User: The target is a bacterial transposase of the IS200/IS605 family, possibly just one domain of it, and the binder is a 67-residue minibinder.
Target sequence: MKPGVFTQLYVQLVFAVQNRENLLRNDLRPRIFEYISGIITSLKQKPIIVNGVSDHVHIFYGMNPTISVSDTVYEIKRGSSLFINNNRLIPGKFLWQEGYGGFTYSKSQIERVFNYIKNQEIHHTRKSFREEYMDILEKTLTDYDPRFLFEFYDPIP
Starting binder: QEIYEGLYIHPLRDENGNVVGDVFFHGLTPSEVDHFLDIAEDMLTPKQMKDFKEFLRKKGVKAKALQ

Predicted complex (target, then binder):
């Protein structure tokens, strides 16, 4: 990022372990996610939060506009897979899926997205047991549509 | 086998129709699209999700969640 330039380019990336294997054990996640954050910093971008569950990651960062999203994904996947494999953190060979998904955000959305990603483990568990309830709660804290909240919690005809 | 190699990108709009961001993917298989849509459901409003799914259907994306 150029000195003295402030951008409001915020990107969340999402991608899974190849074949959705549950290889990201809870005890490994701090090491792996911290390493991913370090890759983002080495690319002169602003890591905001890296989190995830056993089969996929959420990567939220402030984008340096001189580096494409595609190049950022490439460097993250290459560096983190090498880190995982060279340190033999899992049995066998670790691979990410080839593709990725993502979302872009404005500065006003950073805190909401950060909190969602921070609570990913809780959200994933509750979605398994109470799939729409906690999603609705998280979404209604985003300033979208208050009437949508009432449709889920208070079934108003 | 089938991989949606292009950039699939669609604007996210608030209740007033204003663009507030984008949702996108690149290089996903149909089952990976299903997984991404499951994840995206947590990030998008129901209307944004409906609009994104319609966009993907019009682009010919074949995934279980789009049937």
């Amino acid at each position: 990022m150029k000195p003295g330039v402030f951008t409001q380019l915020y990107v969340q990336l999402v991608f899974a372990v190849q074949n959705r294997e549950n290889l990201l054990r809870n005890d490994l996640r701090p090491r792996i996610f911290e390493y991913i954050s370090g890759i983002i910093t080495s690319l002169k971008q602003k890591p905001i939060i890296v989190n995830g569950v056993s089969d996929h990651v959420h990567i939220f960062y402030g984008m340096n506009p001189t580096i494409s999203v595609s190049d950022t994904v490439y460097e993250i996947k290459r560096g983190s897979s090498l880190f995982i494999n060279n340190n033999r953190l899992i049995p066998g060979k670790f691979l990410w899926q080839e593709g990725y998904g993502g979302f872009t955000y404005s500065k006003s959305q950073i805190e909401r997205v950060f909190n969602y990603i921070k609570n990913q483990e809780i959200h994933h568990t509750r979605k398994s047991f109470r799939e729409e309830y906690m999603d609705i709660l998280e979404k209604t804290l985003t300033d979208y549509d208050p009437r949508f909240l009432f449709e889920f919690y208070d079934p108003i005809p | 086998q089938e991989i949606y190699e292009g950039l699939y990108i669609h604007p996210l709009r608030d209740e007033n129709g204003n663009v507030v961001g984008d949702v996108f993917f690149h290089g996903l298989t149909p089952s990976e699209v299903d997984h991404f849509l499951d994840i995206a459901e947590d990030m998008l409003t129901p209307k944004q999700m409906k609009d994104f799914k319609e966009f993907l259907r019009k682009k010919g994306v074949k995934a279980k969640a789009l049937q």
Where do they meet?

Expert: The binder's second strand pairs with the target backbone from G99 to T104. Its first helix lies across target V14, H56 and F103, reaching R20, Y116 and K127. All structures and outcomes here are computed predictions, not measurements. Each candidate is compared with the incumbent, the best design so far.

User: Take the binder substitutions M43V/T45S. M43, in the first helix, rests on target F103 and Y116, while loop residue T45 has no steady contact.

Expert: The pair is predicted to be harmless, and the starting design remains the incumbent. V43 reaches the same rings, so a smaller hydrophobic side chain seems sufficient. S45 stays clear of the target.

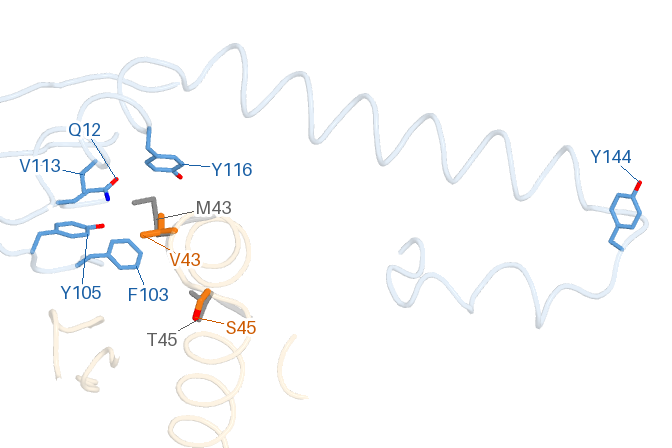
M43V/T45S near target F103, Y105, V113 and Y116, with old side chains gray, new ones orange and target residues blue. In every panel, a dashed line is a polar contact in that particular model; the text follows the consensus of the predictions, so the two can differ.

User: What about E15K? E15 sits in a loop with no lasting hold on the target.

Expert: No change in affinity is expected. K15 makes no lasting contact either, probably why reversing the charge matters so little.

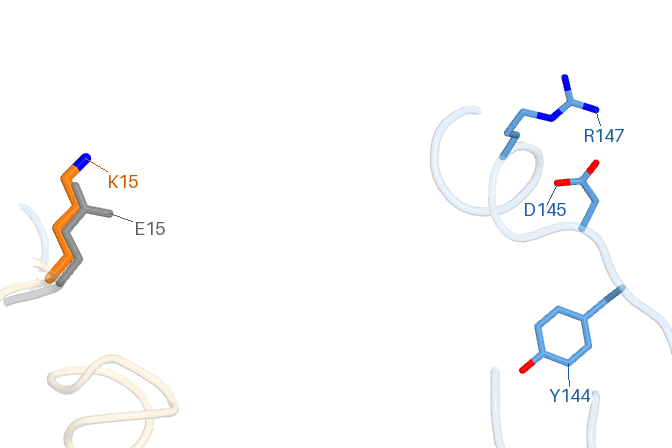
E15K with target Y144, D145 and R147.

User: P46I replaces a proline in the second helix, also without a steady partner.

Expert: This is predicted to be tolerated, without benefit. Isoleucine finds no regular contact to exploit its hydrophobic bulk.

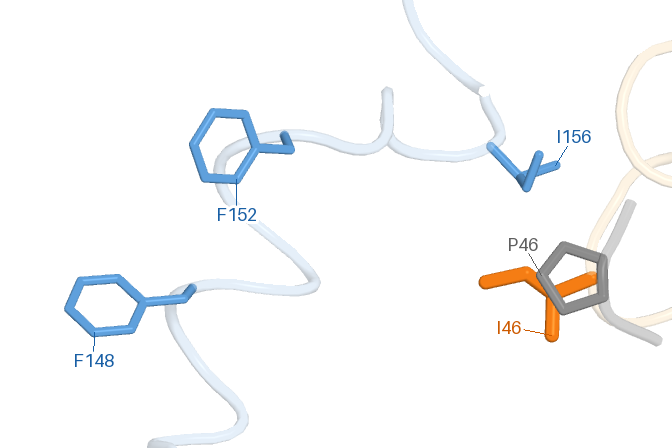
P46I with target F148, F152 and I156.

User: And I39P? I39 packs against target V14 and H56 from the first helix.

Expert: It is predicted to be severely damaging. P39 loses that packing and only grazes target F103 and Y116. Binder H35 leaves target H56, while binder F24 gains target L13 and T104. Proline lacks the amide hydrogen a helix needs, so distortion probably compounds the lost packing.

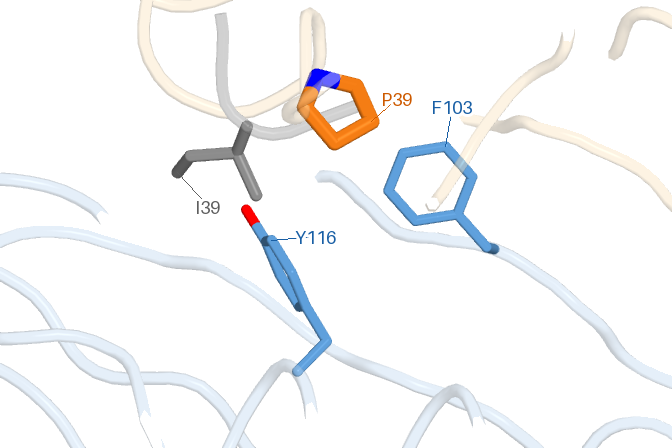
I39P with target F103 and Y116, the old binder superimposed on the new pose.

User: In the second strand, H26 lies against target Y100 and forms a backbone hydrogen bond with it. What does H26M do?

Expert: The substitution is predicted to be harmless, though no improvement. Methionine keeps both interactions, suggesting that neither needs the histidine ring.

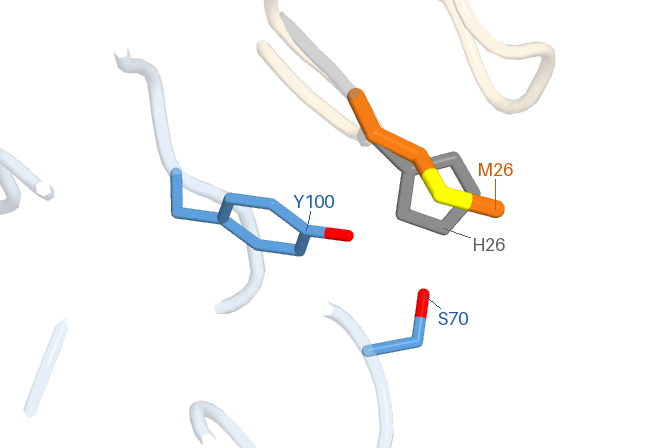
H26M with target S70 and Y100.

User: Consider L28I/F36I. Loop residue L28 touches target G99 and Y100, and helical F36 covers target G101 and F103.

Expert: Together they are expected to reduce affinity sharply. I28 keeps its partners, but I36 no longer reaches F103. Binder H35 loses target R20 and binder I39 loses target H56, although binder F24 picks up target V11 and T104. Removing the ring plausibly unsettles the helix, but neither substitution is tested alone.

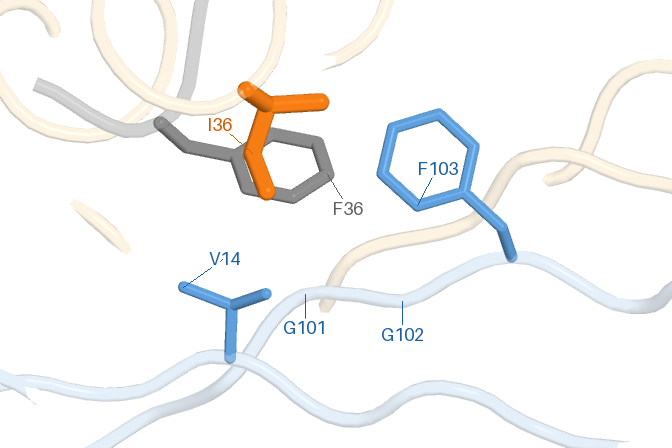
F36I with target V14, G101, G102 and F103.

User: E41, in the first helix, only brushes target K127. How does E41Q fare?

Expert: Predicted affinity is essentially unchanged. Glutamine brushes K127 too, so this charge appears too peripheral to count.

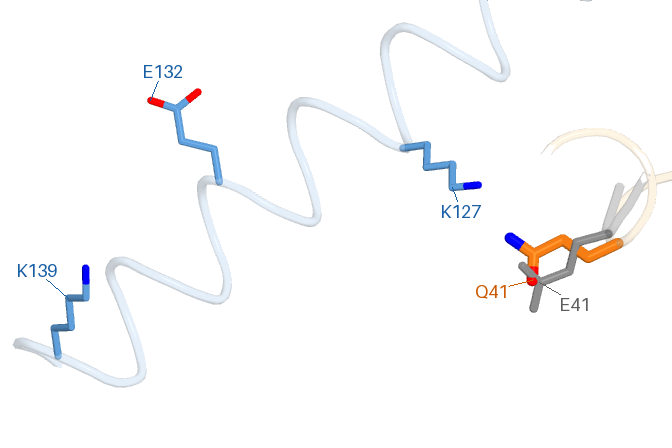
E41Q with target K127, E132 and K139.

User: D22Q changes a strand residue whose backbone hydrogen-bonds to target T104.

Expert: It is predicted to be tolerated, and the incumbent stands. The bonds persist, as one would expect when the backbone supplies them. Binder F36 adds a contact with target G102, to no evident advantage.

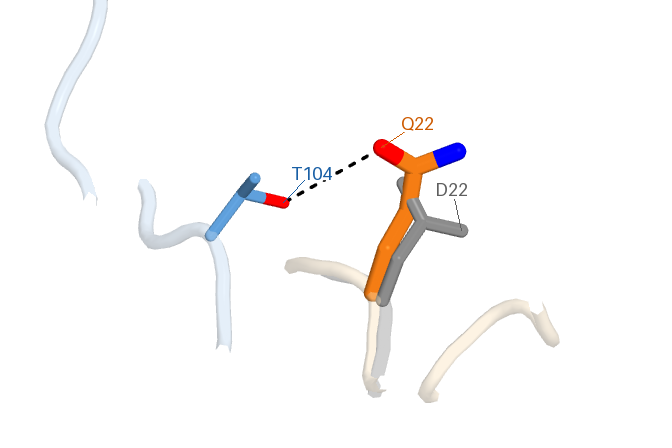
D22Q with target T104.

User: What about H26E, at the histidine that packs and pairs with target Y100?

Expert: This is expected to enhance affinity, and it becomes the incumbent. E26 retains the packing and backbone pairing and adds a side-chain hydrogen bond to Y100. Carboxylates are good acceptors, and since methionine brings no gain here, the added bond is the likely reason.

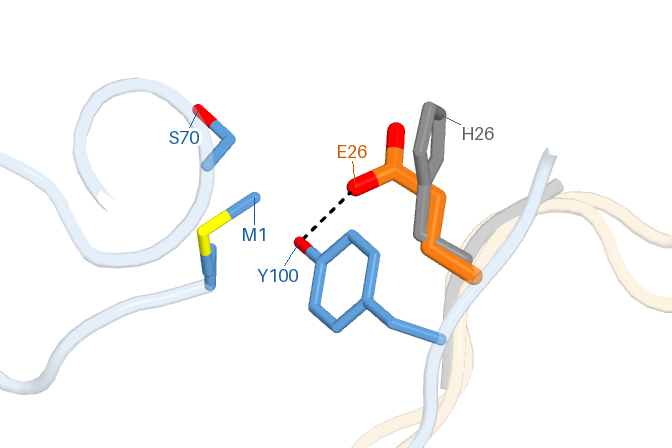
H26E with target M1, S70 and Y100.

User: Now I9K/H35F. I9, in the first strand, has no steady contact. Helical H35 hydrogen-bonds to target R20 and packs against R20 and H56.

Expert: The combination is predicted to be advantageous, so the new incumbent carries both along with E26. F35 gives up the hydrogen bond but keeps the packing and extends it to target V14. Binder I39 shifts from target H56 to H58, and K9 makes no steady contact. Better hydrophobic coverage could help, but this candidate cannot assign the credit.

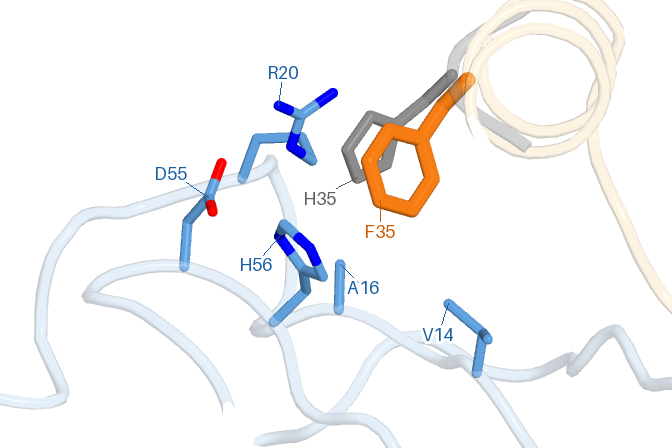
H35F with target V14, A16, R20, D55 and H56.

User: In the incumbent, helical D38 engages target K127 through packing, a salt bridge and a backbone hydrogen bond, near the like-charged target E131. What does D38E do?

Expert: It is predicted to be harmless, and D38 stays. E38 has no steady contact, and binder F35 loses target V14. The K127 interactions may be worth little, or relief from E131 repulsion may offset their loss.

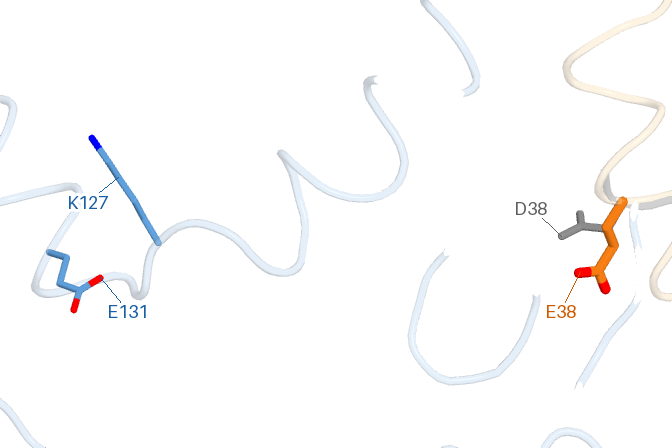
D38E with target K127 and E131.

User: Strand residue F24 nestles against target V69, Y100, G102 and F103, pairing its backbone with G102. What happens with F24V?

Expert: Affinity is expected to fall, so F24 is kept. Valine preserves the pairing but packs only on G102. Binder E26 gains a hydrogen bond to target S70, and binder F35 loses target V14. Valine suits strands, but is probably too small to fill the ring's space.

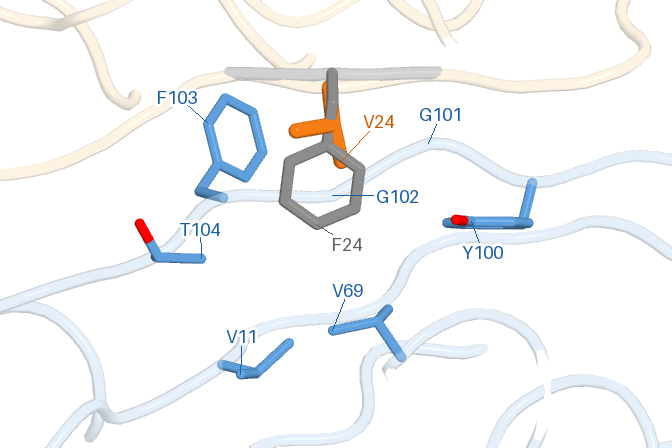
F24V with target V11, V69 and Y100 through T104.

User: V20G/G21E lies earlier in that strand. Binder V20 skims target T104, Y105, S106 and Q109, and G21 skims T104.

Expert: The pair is predicted to be harmful. G20 merely grazes target L9, while E21 packs against target T104 and Y105. Binder F35 loses target V14, and binder M43 loses target V113. Glycine might loosen the strand, or glutamate might crowd it, and the two cannot be separated here.

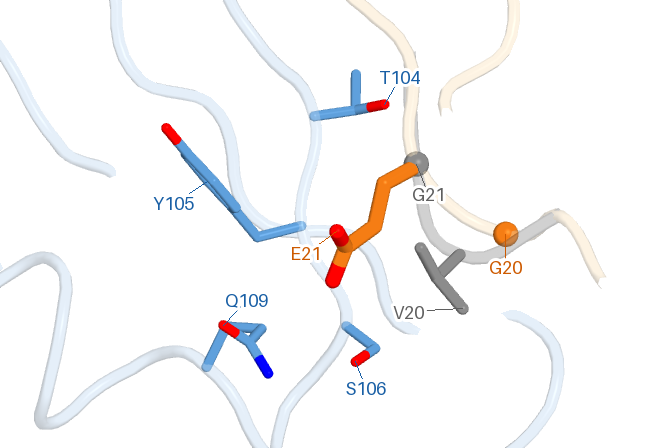
V20G/G21E with target T104, Y105, S106 and Q109.

User: F35H restores histidine where phenylalanine touches target V14, R20 and H56, leaving binder K9 in place.

Expert: The reversal is predicted to be tolerated, and the incumbent keeps F35. Histidine regains the R20 hydrogen bond and gives up V14, while binder I39 loses target H58. The rings seem interchangeable, so phenylalanine cannot claim the earlier gain. K9 may contribute, though its contacts do not explain how.

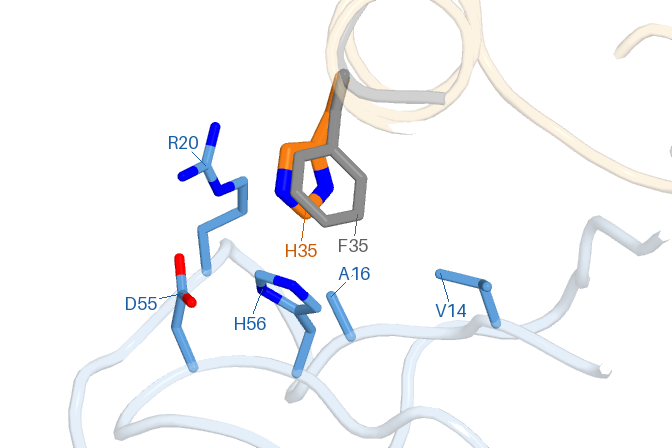
F35H with target V14, A16, R20, D55 and H56.

User: How about F24Y/D42L? F24 sits against target V69, Y100, G102 and F103. Helical D42 packs and hydrogen-bonds with target Y116 and forms a salt bridge with target K127.

Expert: This candidate is predicted to be damaging. Y24 loses V69 and hydrogen-bonds to target T104, while binder D22 loses some of its bonding to T104. L42 keeps only the Y116 packing. Binder F35 leaves target V14, and binder M43 gains a backbone hydrogen bond to target R112. An awkward hydroxyl, the loss of D42's polar contacts, or both could be responsible.

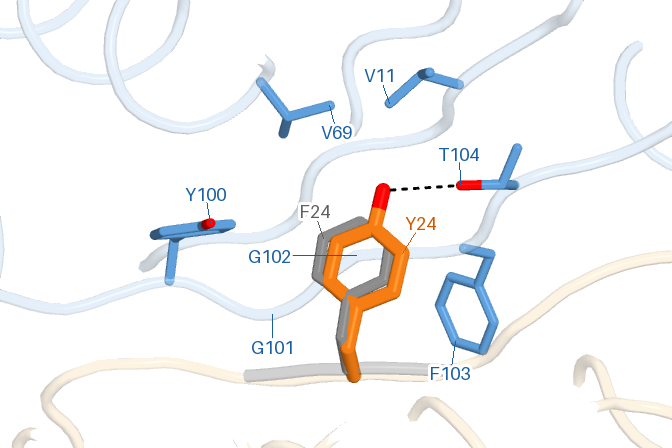
F24Y with target V11, V69 and Y100 through T104.

User: V23F/F24L changes that same phenylalanine and its strand neighbor V23, which leans on target F103.

Expert: A large reduction in affinity is expected. F23 still touches F103, and L24 keeps target Y100 and G102 but loses V69 and F103. As with valine, position 24 seems underfilled, although extra bulk at 23 may share the blame.

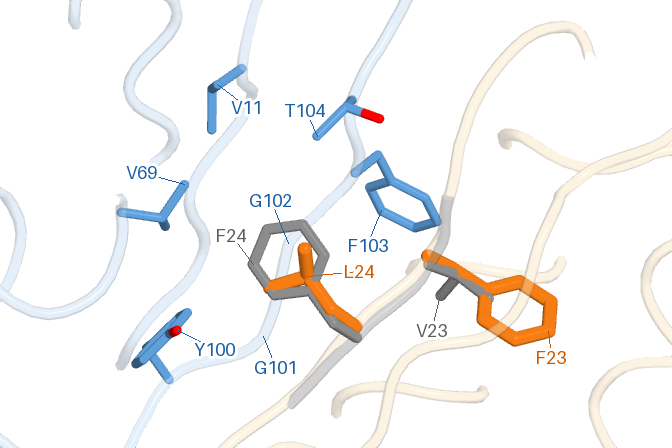
V23F/F24L with target V11, V69 and Y100 through T104.

User: And V23P/L44F? Both V23 and loop residue L44 contact target F103.

Expert: These substitutions are predicted to be very harmful. Both new residues still touch F103, and binder F24 gains target T104. However, binder D22 loses a backbone hydrogen bond to T104, and binder M43 loses target V113. Proline probably disturbs the strand, though crowding by F44 cannot be excluded.

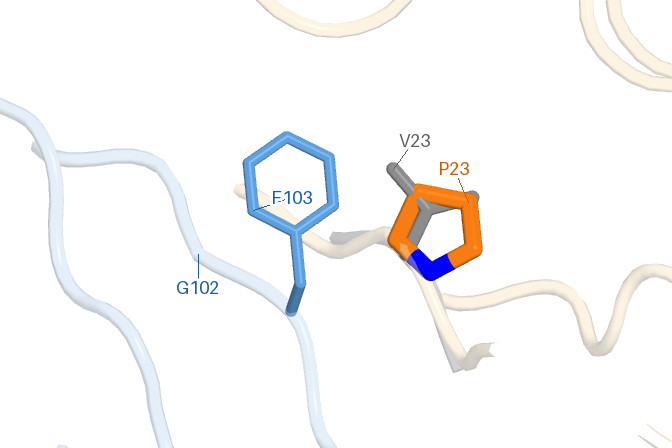
V23P with target G102 and F103.

User: F35Y/M43F is in the first helix. F35 touches target V14, R20 and H56, and M43 now touches target F103, Y105, V113 and Y116.

Expert: Affinity is expected to stay about level, so the incumbent holds. Y35 trades target V14 for A16 and D55, hydrogen-bonding to D55 and H56. F43 trades target Y105 and V113 for Q12, H58 and I117. Binder I39 returns from target H58 to H56, and binder F24 gains target G101. Both positions seem adaptable, with new contacts roughly replacing old ones.

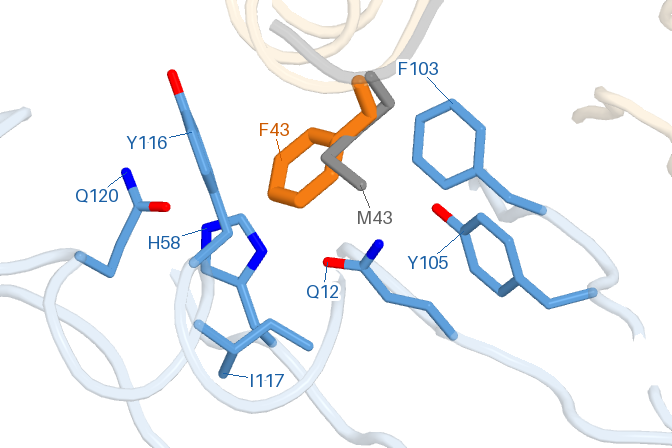
M43F with target Q12, H58, F103, Y105, Y116, I117 and Q120.

User: Which design comes out best, and what does this target want?

Expert: The best carries I9K/H26E/H35F. It is expected to bind better than the starting design, with a confidently modelled interface.
Final binder: QEIYEGLYKHPLRDENGNVVGDVFFEGLTPSEVDFFLDIAEDMLTPKQMKDFKEFLRKKGVKAKALQ

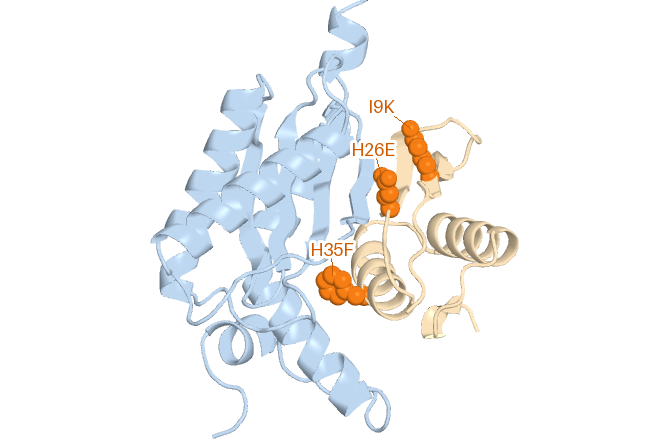
The final complex, with the target pale blue, the binder pale orange and the side chains that differ from the start as orange spheres.

The predictions favor a binder strand paired with target G99 to T104, with phenylalanine at binder position 24 reaching target V69 and F103, and glutamate at 26 hydrogen-bonding to target Y100. In the helix, they favor hydrophobic I39 against target V14 and, less certainly, F36 against target F103. Binder position 35 accepts histidine, phenylalanine or tyrosine beside target R20 and H56, while 43 accepts hydrophobic side chains of varied size.

They disfavor proline at binder position 39 and a small side chain at 24. Binder V20, G21, V23, L28, D42 and L44 are safest retained, though the evidence comes only from paired substitutions. The changes tried at binder positions 15, 22, 38, 41, 45 and 46 offer little predicted gain or cost.